# Tuning a minibinder against HhoA

The target is the putative serine protease HhoA from Nitrososphaerota.

Target sequence: MVKDQLLRIFPVQGVGSGIIIDKKGYILTNNHVIEKSNKLKVTTTDGNIYEGAVVGTDKHTDLAIIKIDSKDALSAAELGNSDQLKIGQIVIAIGNPFGLDGGPSVTAGIISSLSRRLQFENGIMELIQTDASINPGNSGGPLVNTKAEVIGINTAKMPYAQGIGFAVPINVAKTIIDELIRNGRVTNRPWIGIFAIKIDKELASSYRLPSIQGALIAEIQLDSPAYTADLRKGDIIESIDGITIVDPVQISSYIRKLSIRDKIIVKINRYGKIIEKEIVLMPFPTSIN

Starting binder: MSELFEAYVRRRARRLGISPEEMRRRVRRAMRRDPRPPDAALIDDDGNIYLEYPDRTIVERRP

Modelled complex:
């Protein structure tokens, strides 16, 4: 077993930690850790201090990328796969809240929930829940598995009850890292172009729907992936890629984890007939056309 | 709003004891917060309105 130097975590001006994601000096942290700073100081666990520059931010995920120009060799963290997490799995939260004072902060716990929906100022996020202590000192730092792979980014953005901490799934970060580096912001969210509502028994009865559950398509956006795939108003989405859909929010949650040009298989109920449609995801429009 | 969504809004309003016009006003207020088309809408049992977008969720809470 080889432990790399994933513990080379820096405190930014103010409170927080970060993750070195490559040897070029790109660092992943929370947006809220850096959002009020024009200049950043980055301290590595070996005591070096660098000036950091904000490269990109995303308020929706509360993630940010910082760049340092290190004269010394940097060790990048190994990124894991947050889609393989299991409830009860052991995890370790790591931070470097004050750089030179006392070394890294380490707390341990388990995965308590794979996907907890929490309200932020910009909407609702789906987060990993853990009983590992998450606090301002390790916010922006890694949540790792027992193989020392990063599976989440610790976030202390909101008040917490005792024994309840949260992290952004690493797979969410993976979907936006390149775009944050390239564009400074996330501009290309995957999208299929439906507007769906939840079916309940009363709605199904009133409109004589062929199913009592699922996501009922109320609108199809012109020239969207759904339009191209011949989805229609009135179709009921029963599954996507084998995942049963009972609530249209499940559709949004699933698609957020995918990439533009990914293909999905949608199983729809159209007037009692089950039809499978392949949909190729496209970028969400930045404006109404 | 589409005919199906209008029907959904009316049914949720009546089940919650809220006038359909008041619920429509709340939904329209939530929709004005982002001009882009949402992917989904949900009105929960407490009367909160959720509009799902690929990059955000808008919540209009019952006062």
């Amino acid at each position: 077993m080889v432990k790399d130097q994933l513990l080379r975590i820096f405190p930014v001006q103010g409170v927080g930690s970060g993750i070195i994601i490559d040897k070029k000096g790109y660092i992943l942290t929370n947006n809220h850790v850096i959002e009020k700073s024009n200049k950043l100081k980055v301290t590595t666990t070996d005591g070096n201090i660098y000036e950091g520059a904000v490269v990109g931010t995303d308020k929706h995920t509360d993630l940010a990328i910082i760049k340092i120009d290190s004269k010394d060799a940097l060790s990048a963290a190994e990124l894991g796969n947050s889609d393989q997490l299991k409830i009860g799995q052991i995890v370790i939260a790591i931070g470097n809240p004050f750089g030179l004072d006392g070394g890294p902060s380490v707390t341990a716990g388990i995965i308590s929930s794979l996907s907890r929906r929490l309200q932020f100022e910009n909407g609702i996020m789906e987060l990993i829940q853990t009983d590992a202590s998450i606090n301002p000192g390790n916010s922006g730092g890694p949540l790792v598995n027992t193989k020392a792979e990063v599976i989440g980014i610790n976030t202390a953005k909101m008040p917490y009850a005792q024994g309840i901490g949260f992290a952004v799934p690493i797979n969410v970060a993976k979907t936006i890292i390149d775009e944050l580096i390239r564009n400074g912001r996330v501009t290309n969210r995957p999208w299929i172009g439906i507007f769906a509502i939840k079916i309940d028994k009363e709605l199904a009865s009133s409109y004589r729907l062929p199913s009592i559950q699922g996501a009922l398509i109320a609108e199809i956006q012109l020239d969207s992936p759904a339009y191209t795939a011949d989805l229609r108003k009135g179709d009921i989405i029963e599954s996507i890629d084998g995942i049963t859909i009972v609530d249209p929010v499940q559709i949004s949650s699933y698609i957020r984890k995918l990439s533009i040009r990914d293909k999905i298989i949608v199983k729809i109920n159209r007037y009692g007939k089950i039809i499978e449609k392949e949909i190729v995801l496209m970028p969400f429009p930045t404006s109404i056309n | 709003m589409s005919e199906l969504f209008e029907a959904y809004v009316r049914r949720r309003a009546r089940r919650l004891g809220i006038s359909p016009e008041e619920m429509r006003r709340r939904v329209r207020r939530a929709m004005r917060r982002d001009p882009r088309p949402p992917d989904a809408a949900l009105i929960d049992d407490d009367g909160n309105i959720y509009l799902e977008y690929p990059d955000r969720t808008i919540v209009e809470r019952r006062p």

Every structure and binding outcome here is a prediction from a modelled interface, not a measurement.

## 1. E52F

Problem: Does the binder's E52F mutant gain or lose predicted affinity?

Solution: It gains a great deal in the model and becomes the parent, the design that receives the next mutation. On the binder's second strand, E52 forms salt bridges with target R117 and R256. Phenylalanine gives these up, keeps contact with target V249 and adds I124, suggesting that this patch suits a hydrophobic ring better than a charge. Nearby, binder Y50 gains a hydrogen bond to target Q119.

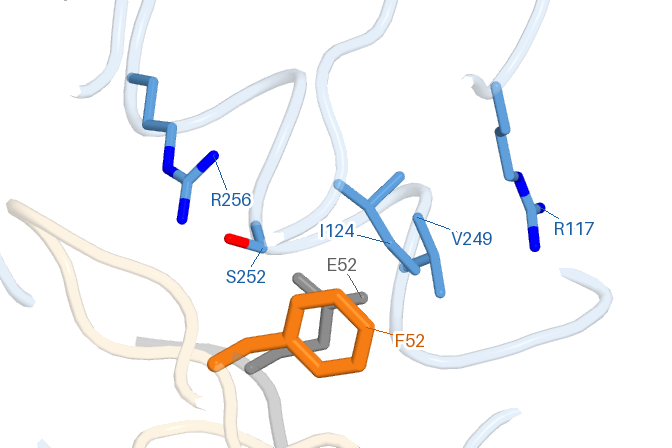
E52F, with the old side chain in gray, the new one in orange, and target R117, I124, V249 and R256 in blue. Dashes in these pictures mark polar contacts in a single prediction; a bond that most other predictions lack is treated as absent in the text.

## 2. R36K

Problem: Would R36K hurt the binder's modelled grip?

Solution: Yes, predicted binding weakens sharply, so the parent stays. Binder loop residue R36 rests against target F284 and I288, while lysine touches F284 and S287. Both are positive, so arginine's flat guanidinium group may matter more than charge alone.

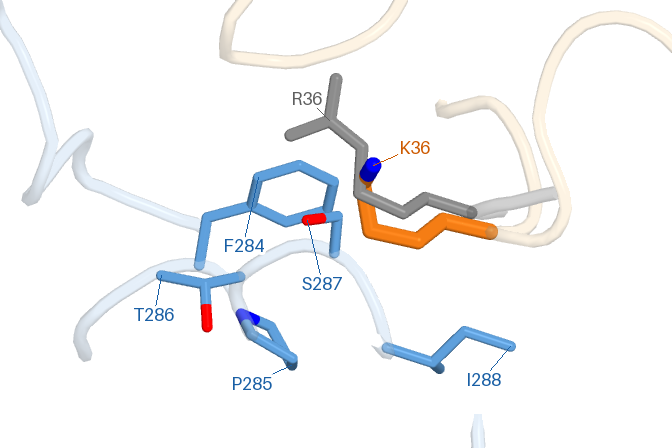
R36K beside target F284, S287 and I288.

## 3. V59S

Problem: If the binder carried V59S, would its predicted binding strengthen?

Solution: No, it should stay about the same, and the parent is kept. On the third strand, V59 only grazes target Q119, F120 and G123. Serine hydrogen-bonds to Q119, but that bond may merely replace one with water.

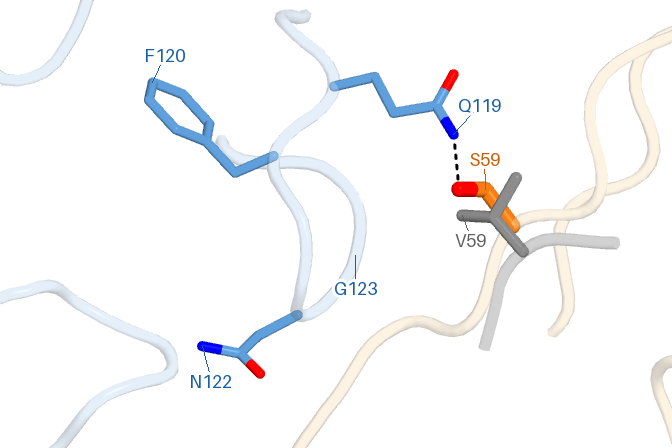
V59S near target Q119, F120 and G123.

## 4. T57Q

Problem: Which is predicted to bind more tightly, the T57Q mutant or the parent?

Solution: The mutant, which becomes the new parent. On the third strand, T57 touches target G123 and hydrogen-bonds to R256. Glutamine instead hydrogen-bonds to target H60 and the I124 backbone, while lying against both residues and G123. Its longer reach probably brings its amide within range of these partners.

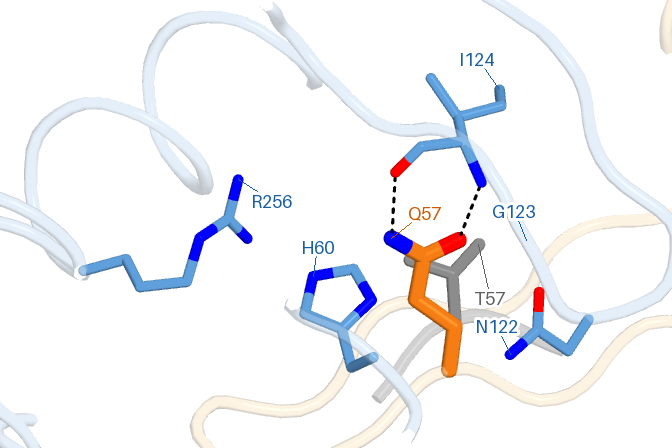
T57Q with target H60, G123, I124 and R256.

## 5. R11S

Problem: Can you check whether R11S gives the target a stronger predicted partner?

Solution: It gives an equivalent one, so the parent stands. In the first helix, R11 forms a salt bridge with target D200 and touches E202 and L203. Serine keeps only E202, now with a hydrogen bond. A new salt bridge from binder R14 to target E202 may offset the loss.

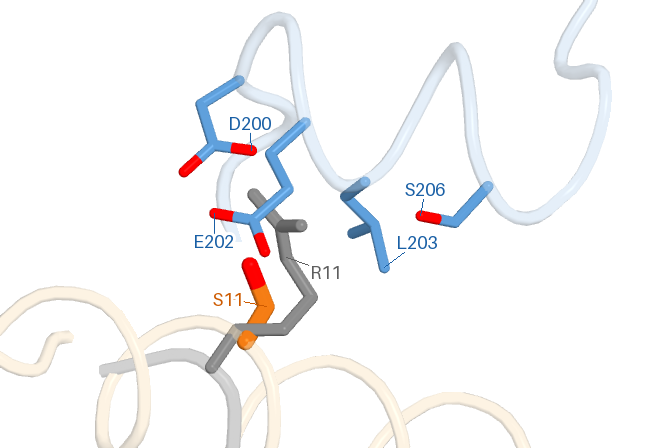
R11S facing target D200, E202 and L203.

## 6. D39R

Problem: Would leaving D39R off the panel mean missing a better predicted binder?

Solution: No, computed binding declines steeply, and the mutation is dropped. On the first strand, D39 pairs with target A196 through a backbone hydrogen bond. The mutant cannot be placed reliably on the target, so its contacts are unknown. A long, positive side chain may be hard to accommodate here.

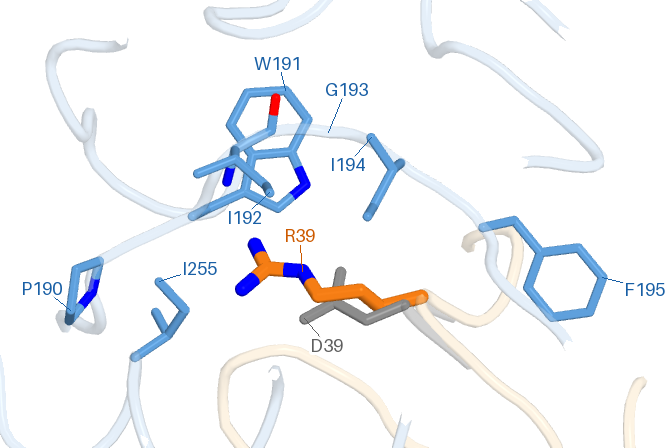
D39R laid onto the parent's pose, near target W191, I194, F195 and I255.

## 7. Y8K

Problem: Does Y8K raise or lower predicted affinity?

Solution: It lowers it, so the parent is retained. In the first helix, Y8 lies against target I197. Lysine keeps that contact, adding a salt bridge to target D200 and a hydrogen bond to the K198 backbone. These polar links apparently cannot make up for the aromatic ring.

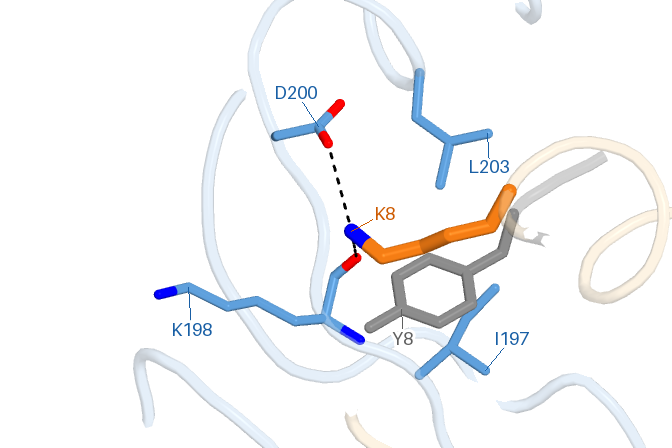
Y8K beside target I197, K198 and D200.

## 8. A40G

Problem: Would A40G loosen the binder's modelled hold?

Solution: No, predicted binding improves, and this mutant becomes the parent. On the first strand, A40 touches target P248, whereas glycine only brushes F195 and A196. Binder L42 gains contact with target K198. The contacts do not clearly explain the improvement, though a more flexible backbone might ease strand pairing.

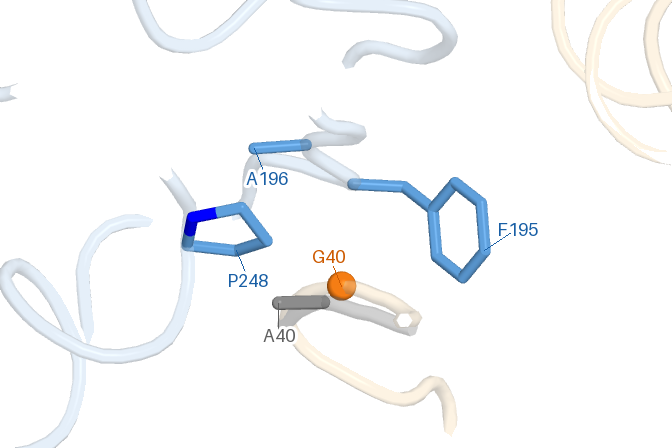
A40G with target F195, A196 and P248.

## 9. D39L

Problem: With D39L, would predicted binding get stronger?

Solution: No, it remains about level, and the parent is unchanged. Leucine preserves aspartate's backbone bond to target A196 and adds contact with I251. The negative charge therefore seems dispensable, although D39R suggests limits on what can replace it.

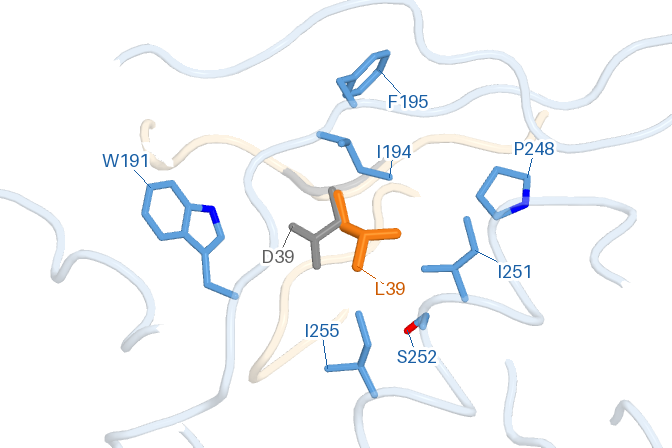
D39L near target I194, F195 and I251.

## 10. R36K

Problem: Compare R36K with the parent, which now includes T57Q and A40G: which has the tighter predicted binding?

Solution: The parent, by a wide margin, so it stays. R36 now rests on target F284 and T286, while lysine finds no lasting contact. The binder shifts, and its Y53 also loses target F284. Arginine appears to help anchor the pose.

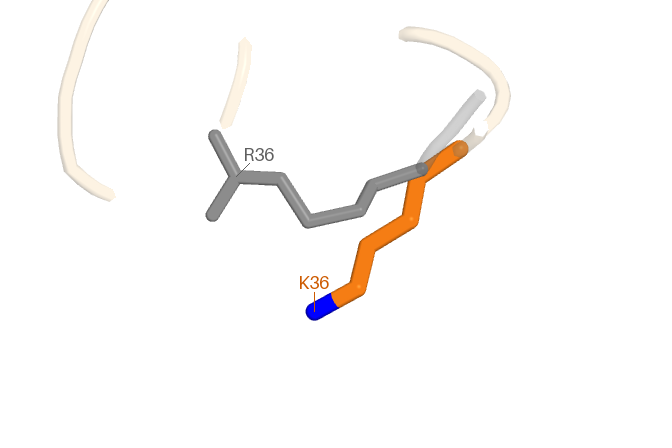
R36K, with the parent laid onto the mutant's pose and no target residue close enough to draw.

## 11. S2M

Problem: Is the S2M mutant expected to be a stronger partner than the parent?

Solution: No, a comparable one, and it is not adopted. Near the binder's N-terminus, S2 hydrogen-bonds with target A218 and E219. Methionine exchanges these bonds for packing against both residues and target F195, apparently an even trade.

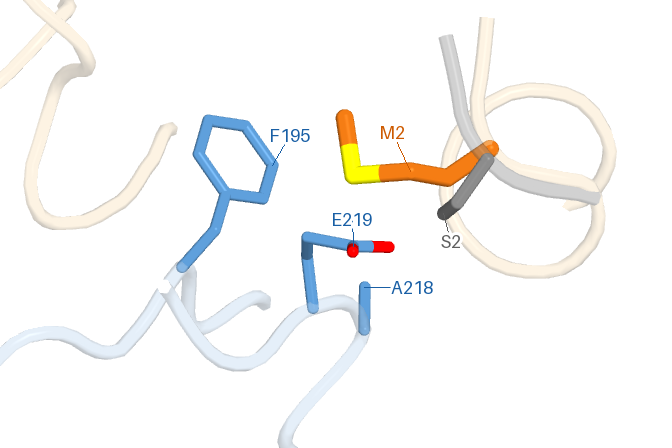
S2M beside target F195, A218 and E219.

## 12. P35Y

Problem: If we skip P35Y, do we overlook a better predicted binder?

Solution: No, modelled binding is far weaker, so the parent remains. Binder loop residue P35 touches target I288, but the tyrosine mutant yields no trustworthy placement to compare. Proline's rigidity may shape the loop that presents binder R36.

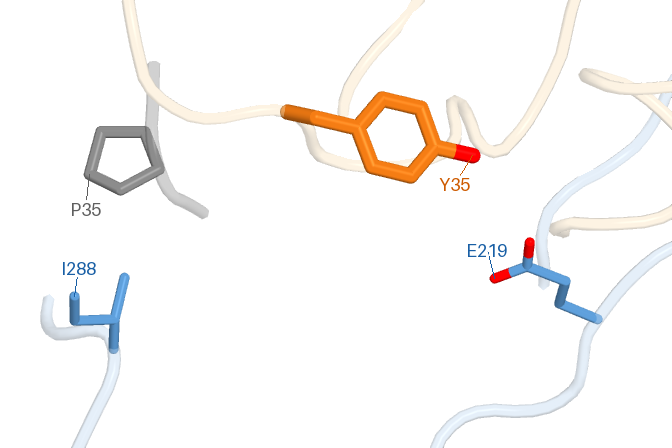
P35Y laid onto the parent's pose, near target E219 and I288.

## 13. R15Q

Problem: Does the R15Q mutant gain or lose computed affinity?

Solution: Neither, and the parent is kept. In the first helix, R15 forms salt bridges with target D200 and E202, while glutamine hydrogen-bonds to D200. A neutral polar group seems sufficient beside this acidic patch.

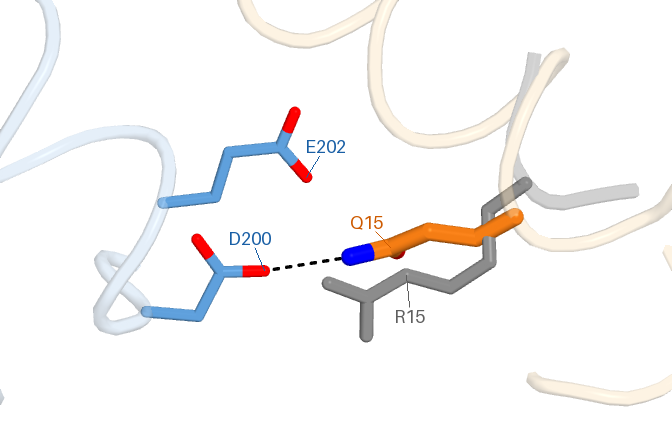
R15Q facing target D200 and E202.

## 14. R11V

Problem: Would R11V weaken the predicted grip?

Solution: No, it should hold steady, and the parent stays. Valine keeps arginine's contact with target E202 but loses L203 and the hydrogen bond to S206. Neighbours may compensate: binder Y8 reaches target L203, and binder R12 forms a salt bridge with target D200.

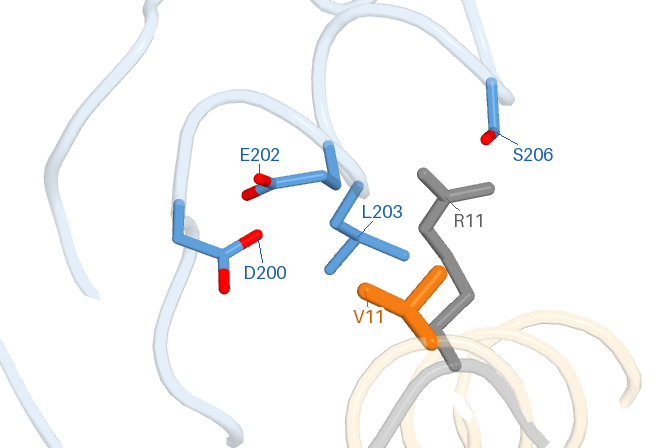
R11V with target D200, E202, L203 and S206.

## 15. Q57V

Problem: If the binder carried Q57V, would modelled binding tighten?

Solution: No, it is predicted to weaken, so Q57 is retained. Valine still touches target H60 and G123 but loses both the packing against I124 and the hydrogen bond to its backbone. Like threonine, it is probably too short to engage this site fully.

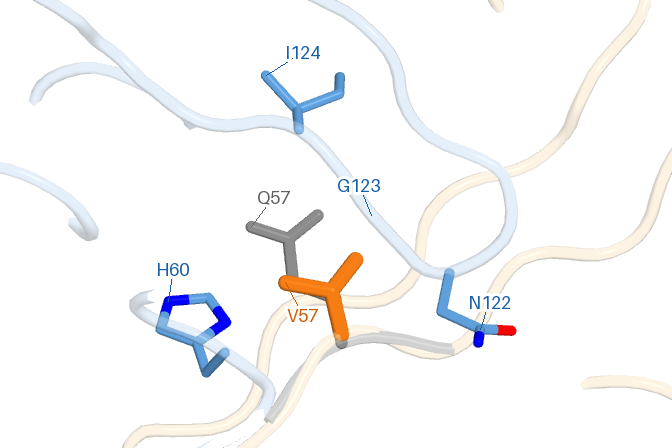
Q57V beside target H60, G123 and I124.

## What the target wants

The best design carries A40G, E52F and T57Q, and is predicted to bind far better than the starting binder.

Final sequence: MSELFEAYVRRRARRLGISPEEMRRRVRRAMRRDPRPPDGALIDDDGNIYLFYPDRQIVERRP

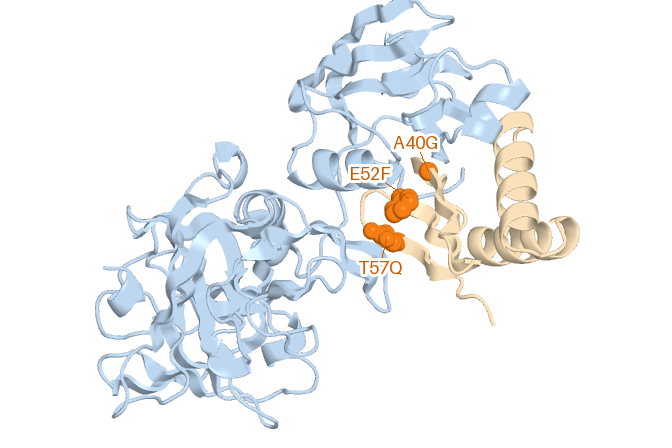
The final complex, with the target in pale blue, the binder in pale orange, and A40G, E52F and T57Q marked by orange spheres.

The predictions favor a hydrophobic ring at binder position 52, which ends up against target V249 and S252, and a long polar side chain at 57 that reaches the target's I124 backbone. Glycine is preferred to alanine at 40, between the residues that pair with target A196. The models also favor keeping binder Y8 against target I197, and binder P35 and R36 against target I288 and F284, respectively.

Binder positions 2, 11, 15 and 59 tolerate the mutations tried, as 39 tolerates leucine, without predicted gain. The predictions argue against lysine at 8 or 36, tyrosine at 35, arginine at 39 and valine at 57. On this target, neither conserving a charge nor adding a polar contact is enough to preserve modelled affinity.